# Designing a minibinder against FtsQ

A tyrosine, flanked by an arginine and an aspartate, marks a loop of the bacterial cell division protein FtsQ. The binding site includes this loop, neighboring strands and a helical surface.

Target sequence: MLTGERHYTRNDDIRQSILALGAPGTFMTQDVNIIQSQIERLPWIKQASVRKQWPDELKIHLVEYVPIARWNDQHMVDAEGNTFSVPAERTSKQVLPMLYGPEGSASEVLQGYRDMGQVLAKDRFTLKEAAMTARRSWQLTLNNDIKLNLGRGDTMKRLARFVELYPVLQQQAQTDGKRISYVDLRYDSGAAVGWAPLPPEESNQQQNQAQAEQQ

Starting binder, 92 residues: SLKELIKLFGEAIQKKLGSEDFVFVPTNNLKELKSYSPGEIDEDDVEDVALSLRGFEVDDDDDEEDKKMKKVVEEIEDSKEFKEILKKKLSQ

This is the structural model for those sequences.
């Protein structure tokens, strides 16, 4: 008898976890704490509660980790910075931001993602990717595929510089029929900007949106 | 010359990014954004571009093009022309 919201867990996962305890004893002799610990070995289970319900039932309540982002491609991270794994086939439909960093740095990268996300949200940006190297150098990818290279010095100041620059850069991009592709902010007071050609559909959408906003 | 060093820097960016043009933006002049191709930097812009390249940051594990760009910026910052530009800026 399983309860709780289950995005990843299948009934067979729980049956196999219980069977892995070895010889199934009588219902009344199994220690519920041992069953609980065995279920909690599933990487995506945050907590399990197990109780016996007479005469012959187990009541199992599951709490799964809830991902806020993917972590280093093959893992997930929740809002508290816990990393966990889920079989890839069970996550293939989930669209989540991608976080990258050294092993054990998930909480640090998540905090940077949030802090930088707050600054960017004022201009309706969201982060598609955030990567931190072992030397604490940051690279971001925005929802419109602009890549930002922030480096490791004064990253929040450099991000604010991008936010100030963006309206001017976007106006120039629209005038030239191009898109902003890359902004290198690793300078004391400047930025290097790379341009790329617009895809045909994106060009039409940008022109229509700019006209609507002017009206 | 300072102009030649900026050209080398711009050629390194272009090589790294392919055939894209670049814009170099001093934060104190946002309204006068200009796009540059390597070797086409206007004499009137040389001082602003040189100041904007100041403090270019590269880590030991960055790629070889970034390291080449860093060396060019170091030559710019060590040049007599650049030091005179900085003196003039600070006296304002």
């Amino acid at each position: 008898m399983l309860t709780g919201e289950r995005h990843y867990t299948r009934n067979d996962d729980i049956r196999q976890s219980i069977l892995a305890l070895g010889a199934p004893g009588t219902f009344m002799t199994q220690d519920v704490n041992i069953i609980q610990s065995q279920i909690e070995r599933l990487p995506w289970i945050k907590q399990a509660s197990v109780r016996k319900q007479w005469p012959d039932e187990l009541k199992i309540h599951l709490v799964e980790y809830v991902p806020i982002a993917r972590w280093n491609d093959q893992h997930m991270v929740d809002a508290e910075g816990n990393t966990f794994s889920v079989p890839a086939e069970r996550t293939s439909k989930q669209v989540l931001p991608m976080l990258y960093g050294p092993e054990g740095s998930a909480s640090e990268v998540l905090q940077g993602y949030r802090d930088m996300g707050q600054v960017l949200a004022k201009d309706r940006f969201t982060l598609k990717e955030a990567a931190m190297t072992a030397r604490r150098s940051w690279q971001l990818t925005l929802n419109n595929d602009i890549k930002l290279n922030l480096g490791r010095g004064d990253t929040m100041k450099r991000l604010a510089r991008f936010v100030e620059l963006y309206p001017v850069l976007q106006q120039q991009a629209q005038t030239d029929g191009k898109r902003i592709s890359y902004v290198d902010l690793r300078y004391d007071s400047g930025a290097a900007v790379g341009w790329a050609p617009l895809p045909p559909e994106e060009s039409n959408q940008q022109q229509n949106q700019a006209q609507a906003e002017q009206q | 010359s300072l102009k030649e060093l900026i050209k080398l820097f711009g050629e390194a960016i272009q090589k790294k990014l392919g055939s894209e043009d670049f814009v170099f933006v001093p934060t104190n002049n946002l309204k006068e954004l200009k796009s540059y191709s390597p070797g086409e930097i206007d004499e009137d812009d040389v001082e602003d571009v040189a100041l904007s390249l100041r403090g270019f940051e590269v880590d030991d594990d960055d790629d070889e093009e970034d390291k080449k760009m860093k060396k060019v910026v170091e030559e710019i910052e060590d040049s007599k022309e650049f030091k005179e530009i900085l003196k003039k800026k600070l006296s304002q």

All structures and outcomes here are a model's predictions rather than measurements, and real binding may differ. Each design modifies the incumbent, the best binder so far, and is compared with it. Residues numbered above 100 belong to the target, and the rest to the binder.

## 1. Asp59 to Glu

Changing Asp59 to Glu is disfavored by the calculation. This loop aspartate lies against target Arg135 and Arg152, forming a salt bridge with the latter. The longer glutamate pairs with both, but binder Arg54 loses its salt bridge to Asp188. A local gain may carry a cost elsewhere.

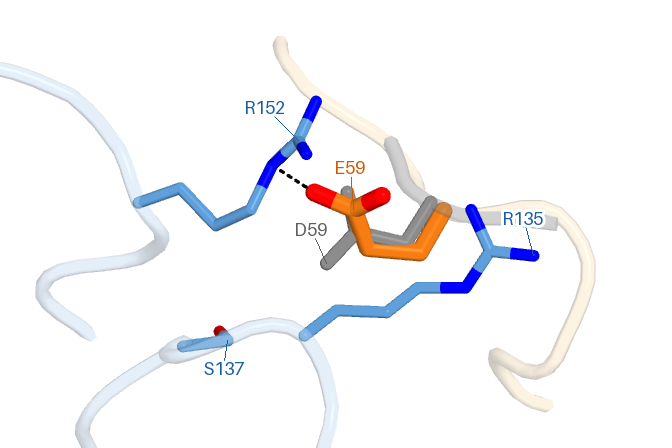
Asp59 to Glu, with the old side chain gray, the new one orange, and target Arg135, Ser137 and Arg152 blue. Each close-up shows one of several predicted models, with close polar atoms joined by dashes; the text counts only contacts that most of the models share.

## 2. Leu33 to Ile, Gly55 to Pro, Phe56 to Leu, Asp66 to Thr

The calculation strongly disfavors this combination and finds no reliable binding arrangement. In the incumbent, Leu33 touches target Val168, Phe56 rests on Arg186 and Tyr187, and Asp66 pairs with Arg186. Losing a ring or a charge could matter, as could a rigid proline in the second helix.

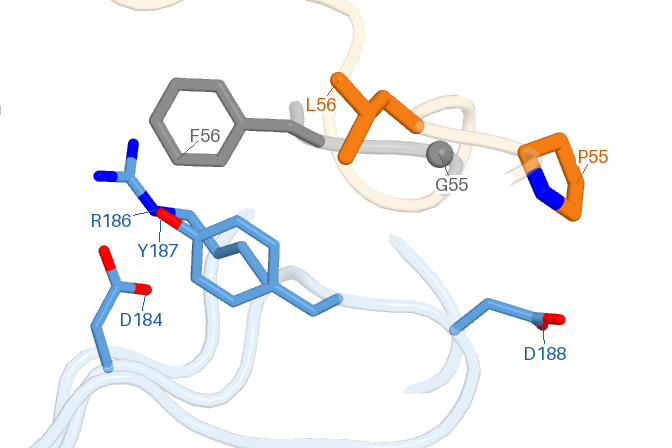
Phe56 to Leu and Gly55 to Pro, near target Arg186, Tyr187 and Asp188.

## 3. Phe9 to Met, Ile13 to Phe, Arg54 to Gln, Phe56 to Asn

Together, these changes are disfavored. In the first helix, Met9 keeps contact with target Tyr187, and Phe13 reaches Tyr182, Asp184 and Ala192. However, Gln54 gives up the salt bridge to Asp188, and Asn56 only grazes Arg186. Losses along the target loop plausibly outweigh the new packing.

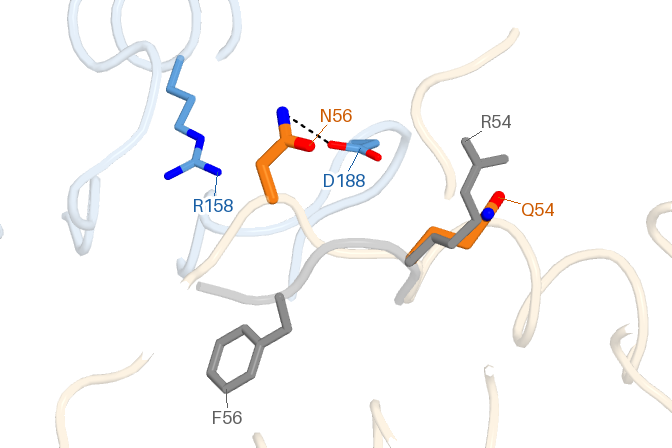
Phe56 to Asn and Arg54 to Gln, with target Arg158 and Asp188 and the old binder overlaid on the new pose.

## 4. Ser52 to Asp

Aspartate in place of Ser52 is disfavored by the calculation. The serine, in the second helix, brushes target Tyr187 and Gly190. Aspartate gains nothing there, and the Arg54 salt bridge to Asp188 disappears. A carboxylate may be unwelcome with no positive partner.

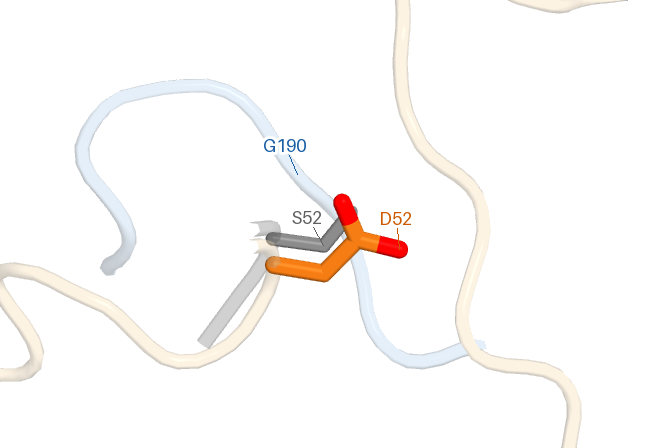
Ser52 to Asp beside target Gly190.

## 5. Asp21 to Gln

The calculation is indifferent to Asp21 becoming Gln. This strand position loses its salt bridge to target Lys178, while binder Phe22 gains contact with Ala192. The charge pair seems dispensable here, and the incumbent stays.

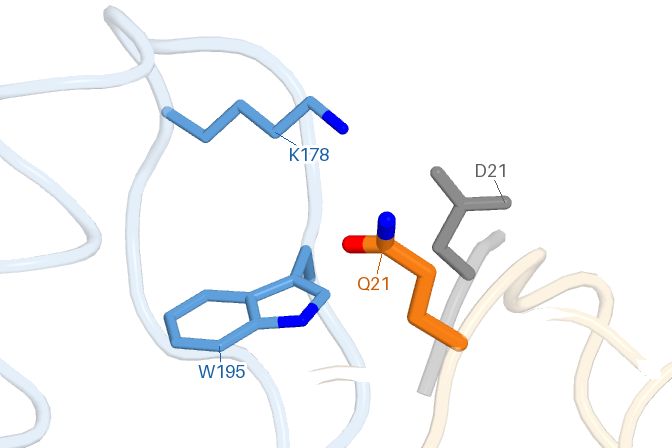
Asp21 to Gln near target Lys178 and Trp195.

## 6. Phe22 to Ala, Val25 to Leu, Leu33 to Ile, Gly55 to Ser

This set is disfavored. Leu25 shifts from target Leu165 to Leu169 and Val193 and adds a backbone hydrogen bond with Ala191. Ile33 moves from Val168 to Leu165, while positions 22 and 55 remain marginal. Binder Glu57 loses its hold on Gly151, Gly153 and Arg158, which may offset the gains along the strand.

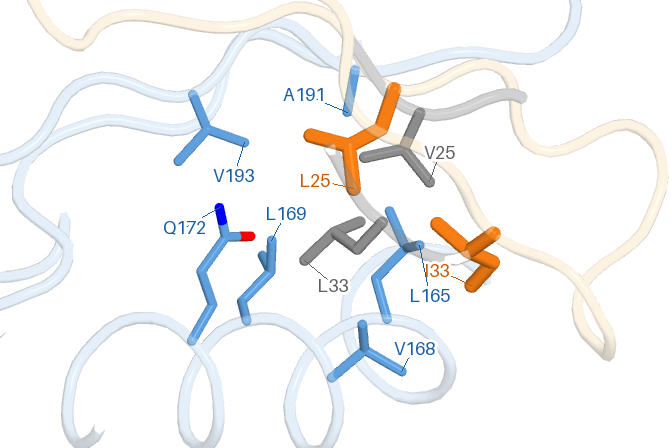
Val25 to Leu and Leu33 to Ile among target Leu165, Val168, Leu169 and Val193.

## 7. Ser52 to Leu

Replacing Ser52 with Leu is favored by the calculation. Leucine packs against target Gly190, which serine only brushes. Along the strand, binder Asp21 gains a backbone hydrogen bond with Trp195, and Val25 meets Ala191. Glycine leaves its backbone open to approach, and a nonpolar side chain appears to cover it better than serine or aspartate. This design becomes the incumbent.

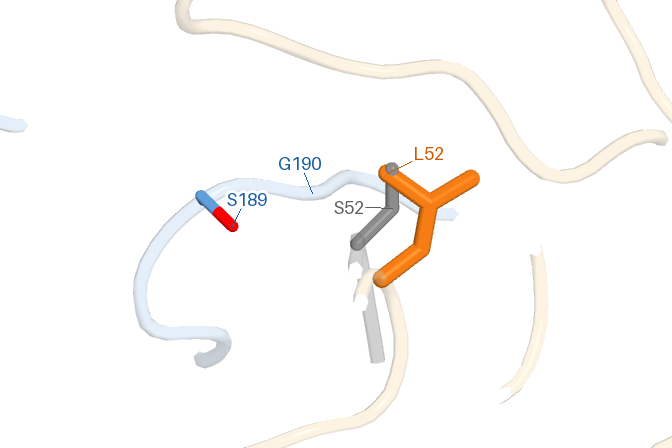
Ser52 to Leu beside target Ser189 and Gly190.

## 8. Ser35 to Asp

The calculation disfavors Asp in place of Ser35. The loop serine lightly touches target Gln172, whereas aspartate finds no lasting partner. Despite new contacts elsewhere, binder Val25 slips off Leu165 and Ala191, a possible source of the penalty.

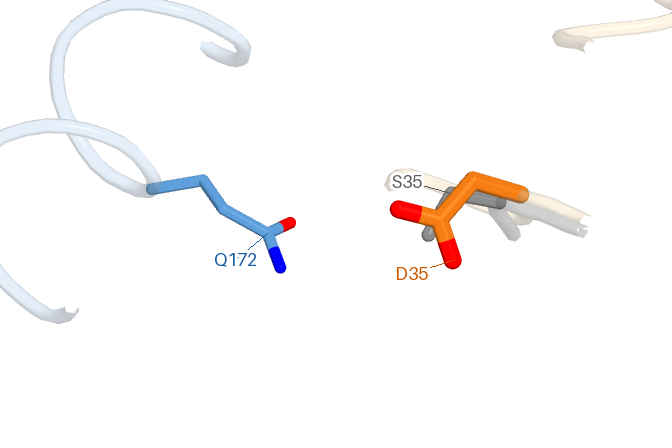
Ser35 to Asp near target Gln172.

## 9. Ser19 to Ala, Val25 to Glu, Leu30 to Tyr, Asp62 to Met

These changes are strongly disfavored, leaving no dependable model of the complex. Val25 normally sits among target Leu165, Ala191 and Val193, so burying a charge there is a likely problem. The design also alters Leu30 against the target helix and removes the Asp62 salt bridge to Arg186, so the cause remains uncertain.

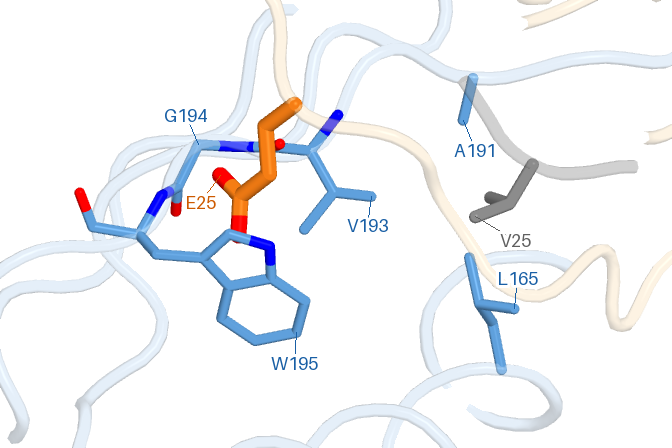
Val25 to Glu, overlaid on the earlier design's pose, near target Leu165, Ala191 and Val193.

## 10. Leu17 to Met, Phe22 to Val, Val23 to Thr, Val25 to Ile

The calculation favors this combination. Thr23 keeps the backbone hydrogen bond with target Val193 and hydrogen bonds to Trp195, where valine simply packs. Met17 stays on Tyr182, Val22 remains peripheral, and Ile25 retains the backbone bond to Ala191 with less packing. The hydroxyl is an attractive explanation, although this comparison cannot isolate it. All four changes enter the incumbent.

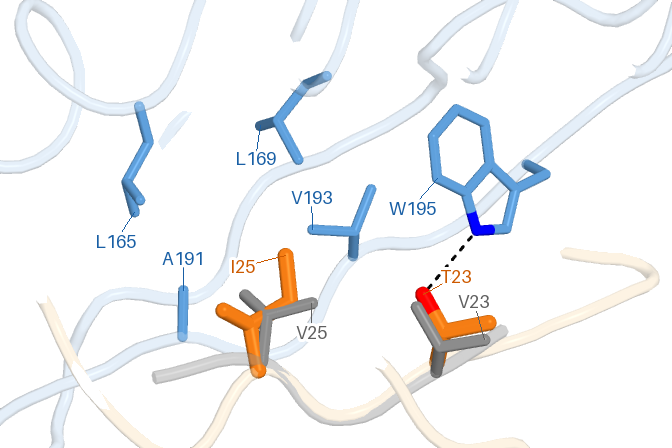
Val25 to Ile and Val23 to Thr, with target Leu165, Ala191, Val193 and Trp195.

## 11. Thr23 to Pro

Proline in place of Thr23 is strongly disfavored, and no credible complex emerges. Threonine bonds to target Val193 through its backbone and also to Trp195. Proline has neither a backbone NH nor a hydroxyl, so it probably breaks the pairing of the strands.

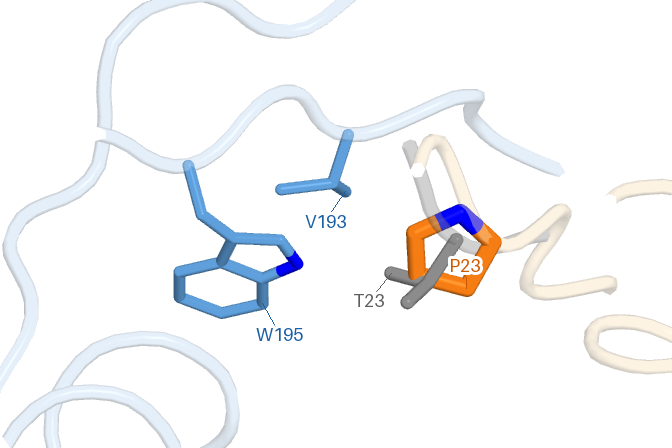
Thr23 to Pro opposite target Val193 and Trp195.

## 12. Glu20 to Lys

Changing Glu20 to Lys makes little difference to the calculation. Glutamate, at the start of the strand, rests on target Pro197, while lysine makes no steady contact. Binder Ser19 switches its hydrogen bond from Tyr182 to the Trp195 backbone. Charge seems unimportant here, and the incumbent keeps Glu20.

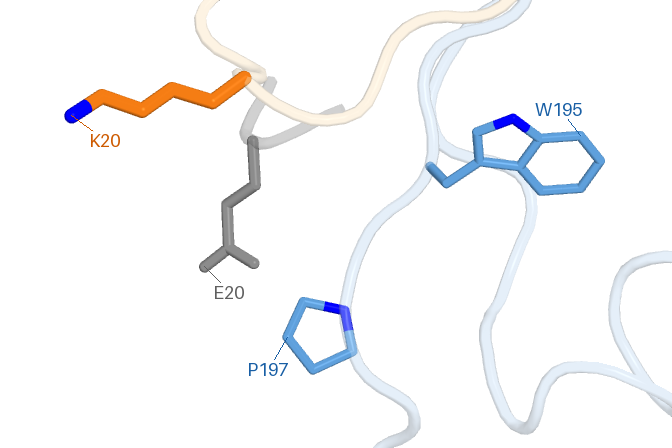
Glu20 to Lys near target Trp195 and Pro197.

## 13. Ile25 to Met, Ser35 to Gln, Phe56 to Ile, Asp66 to Glu

The calculation strongly disfavors this group and cannot place the binder with confidence. The changes disturb widely separated contacts: Ile25 with target Ala191, Ser35 with Gln172, Phe56 with Arg186 and Tyr187, and Asp66 with Arg186. Even with broadly similar chemistry, the altered shapes may fit poorly.

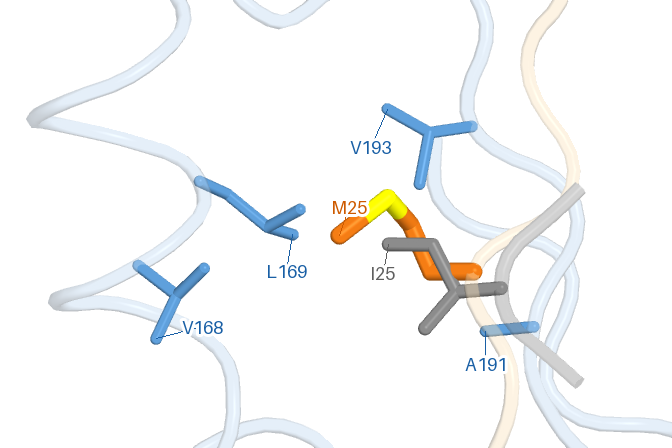
Ile25 to Met near target Val168, Leu169, Ala191 and Val193.

## 14. Ser19 to Ala

On its own, Ser19 to Ala is favored by the calculation. This loop residue gives up its hydrogen bond and packing with target Tyr182 but stays on Gly194. Binder Met17 now also reaches Ala192, Val193 and Gly194. Removing the hydroxyl may let the methionine settle against the target strand, so a hydrogen bond is not always worth keeping. Ala19 joins the incumbent.

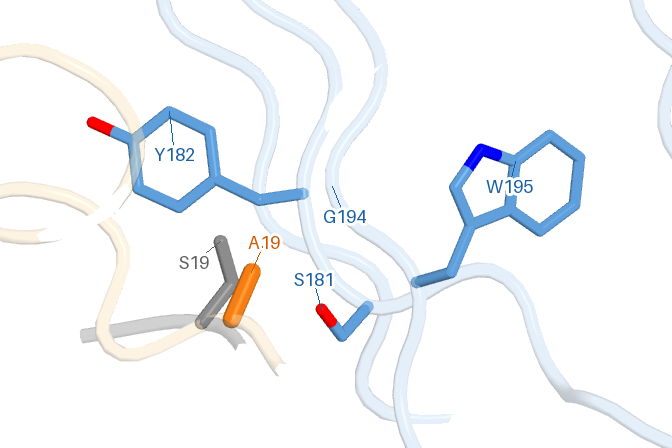
Ser19 to Ala beside target Tyr182, Gly194 and Trp195.

## 15. Val22 to Ile, Ser35 to Leu, Leu53 to Trp, Gly55 to Leu

These enlargements are strongly disfavored. Each finds something to pack against: Ile22 meets target Tyr182, Leu35 meets Gln172, Trp53 meets Tyr187, and Leu55 meets Asp188. Yet positions 35 and 55 lose their hydrogen bonds, and Met17 leaves the target strand. The added bulk may push the binder out of its close fit.

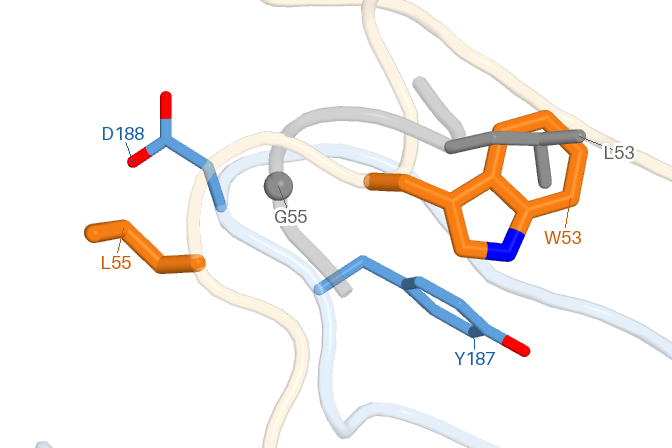
Gly55 to Leu and Leu53 to Trp beside target Tyr187 and Asp188.

## 16. Phe9 to Ile, Leu52 to Tyr, Phe56 to Trp, Glu57 to Asn

The calculation weighs heavily against this set. Tyr52, Trp56 and Asn57 add hydrogen bonds to target Ala191, Asp184 and Asp188, respectively. However, Ile9 loses Tyr187, Tyr52 leaves Gly190, and Asn57 drops the salt bridge to Arg158. Met17 also loses Ala192 and Val193. The new polar contacts apparently fail to compensate.

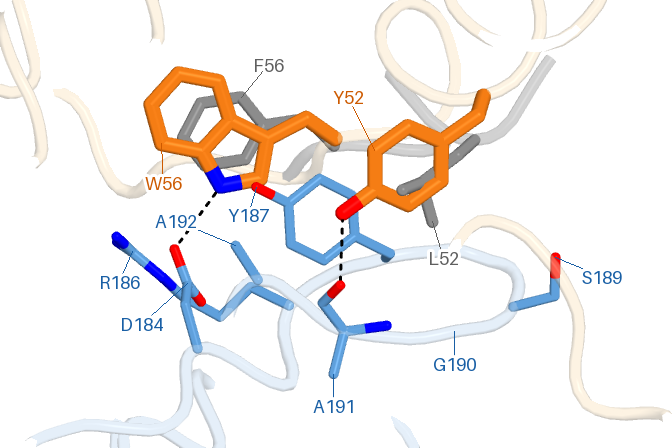
Leu52 to Tyr and Phe56 to Trp, with target Asp184, Arg186, Tyr187, Gly190 and Ala191.

## 17. Thr23 to Val

Returning Thr23 to Val is strongly disfavored by the calculation. The backbone bond to target Val193 survives, but the hydrogen bond to Trp195 goes, and Met17 loses Ala192, Val193 and Gly194. Valine and threonine are nearly the same shape, so the hydroxyl appears to matter greatly in this setting.

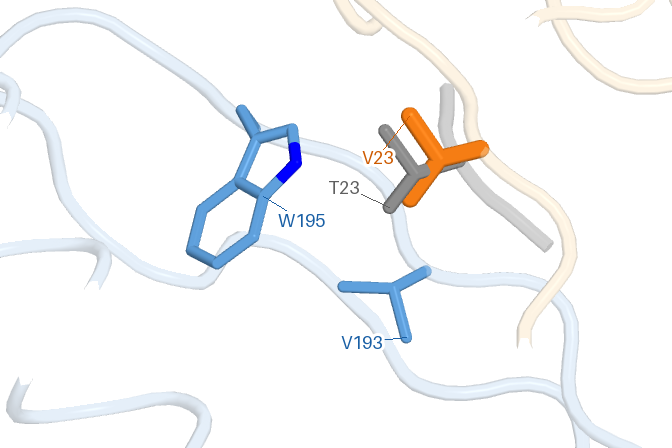
Thr23 to Val opposite target Val193 and Trp195.

## What FtsQ asks of a binder

Design 14 is the best overall, and the calculation strongly favors it over the start. It carries Met17, Ala19, Val22, Thr23, Ile25 and Leu52.

Final sequence: SLKELIKLFGEAIQKKMGAEDVTFIPTNNLKELKSYSPGEIDEDDVEDVALLLRGFEVDDDDDEEDKKMKKVVEEIEDSKEFKEILKKKLSQ

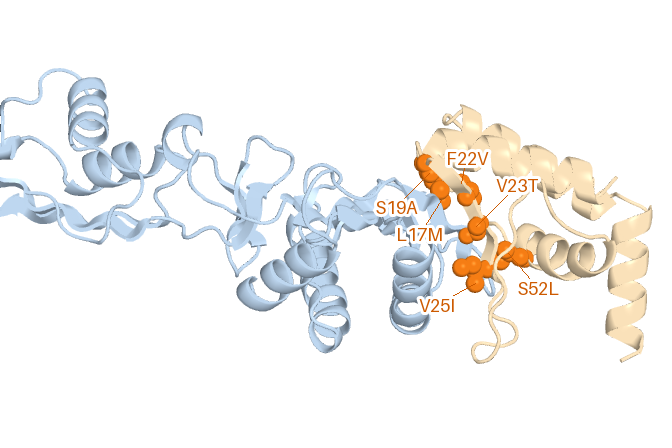
The final complex, with the target pale blue, the binder pale orange and the changed side chains as orange spheres.

The predictions favor a binder strand whose backbone pairs with target Ala191, Val193 and Trp195. They prefer threonine at binder position 23 for its hydrogen bond to Trp195, and alanine at 19, with Met17 lying against the target strand. Nonpolar Ile25 and Leu33 cover target Val193, Leu165 and Val168, while Ser35 bonds to Gln172.

At the target loop, the predictions favor leucine at 52 over Gly190. The best design also keeps Phe9 and Phe56 on Tyr187, Gly55 beside Asp188, and acidic residues at 57, 59, 61 and 66 facing Arg158, Arg186 and Arg135. Apart from Asp59, these retained residues are never changed alone, so their individual importance is uncertain.

The charges at 20 and 21 appear negotiable. The predictions argue against proline or valine at 23, aspartate at 35 or 52, and glutamate at 59. Less directly, they discourage a charge at 25, replacing Gly55 or Phe56, and adding bulk at the expense of existing contacts.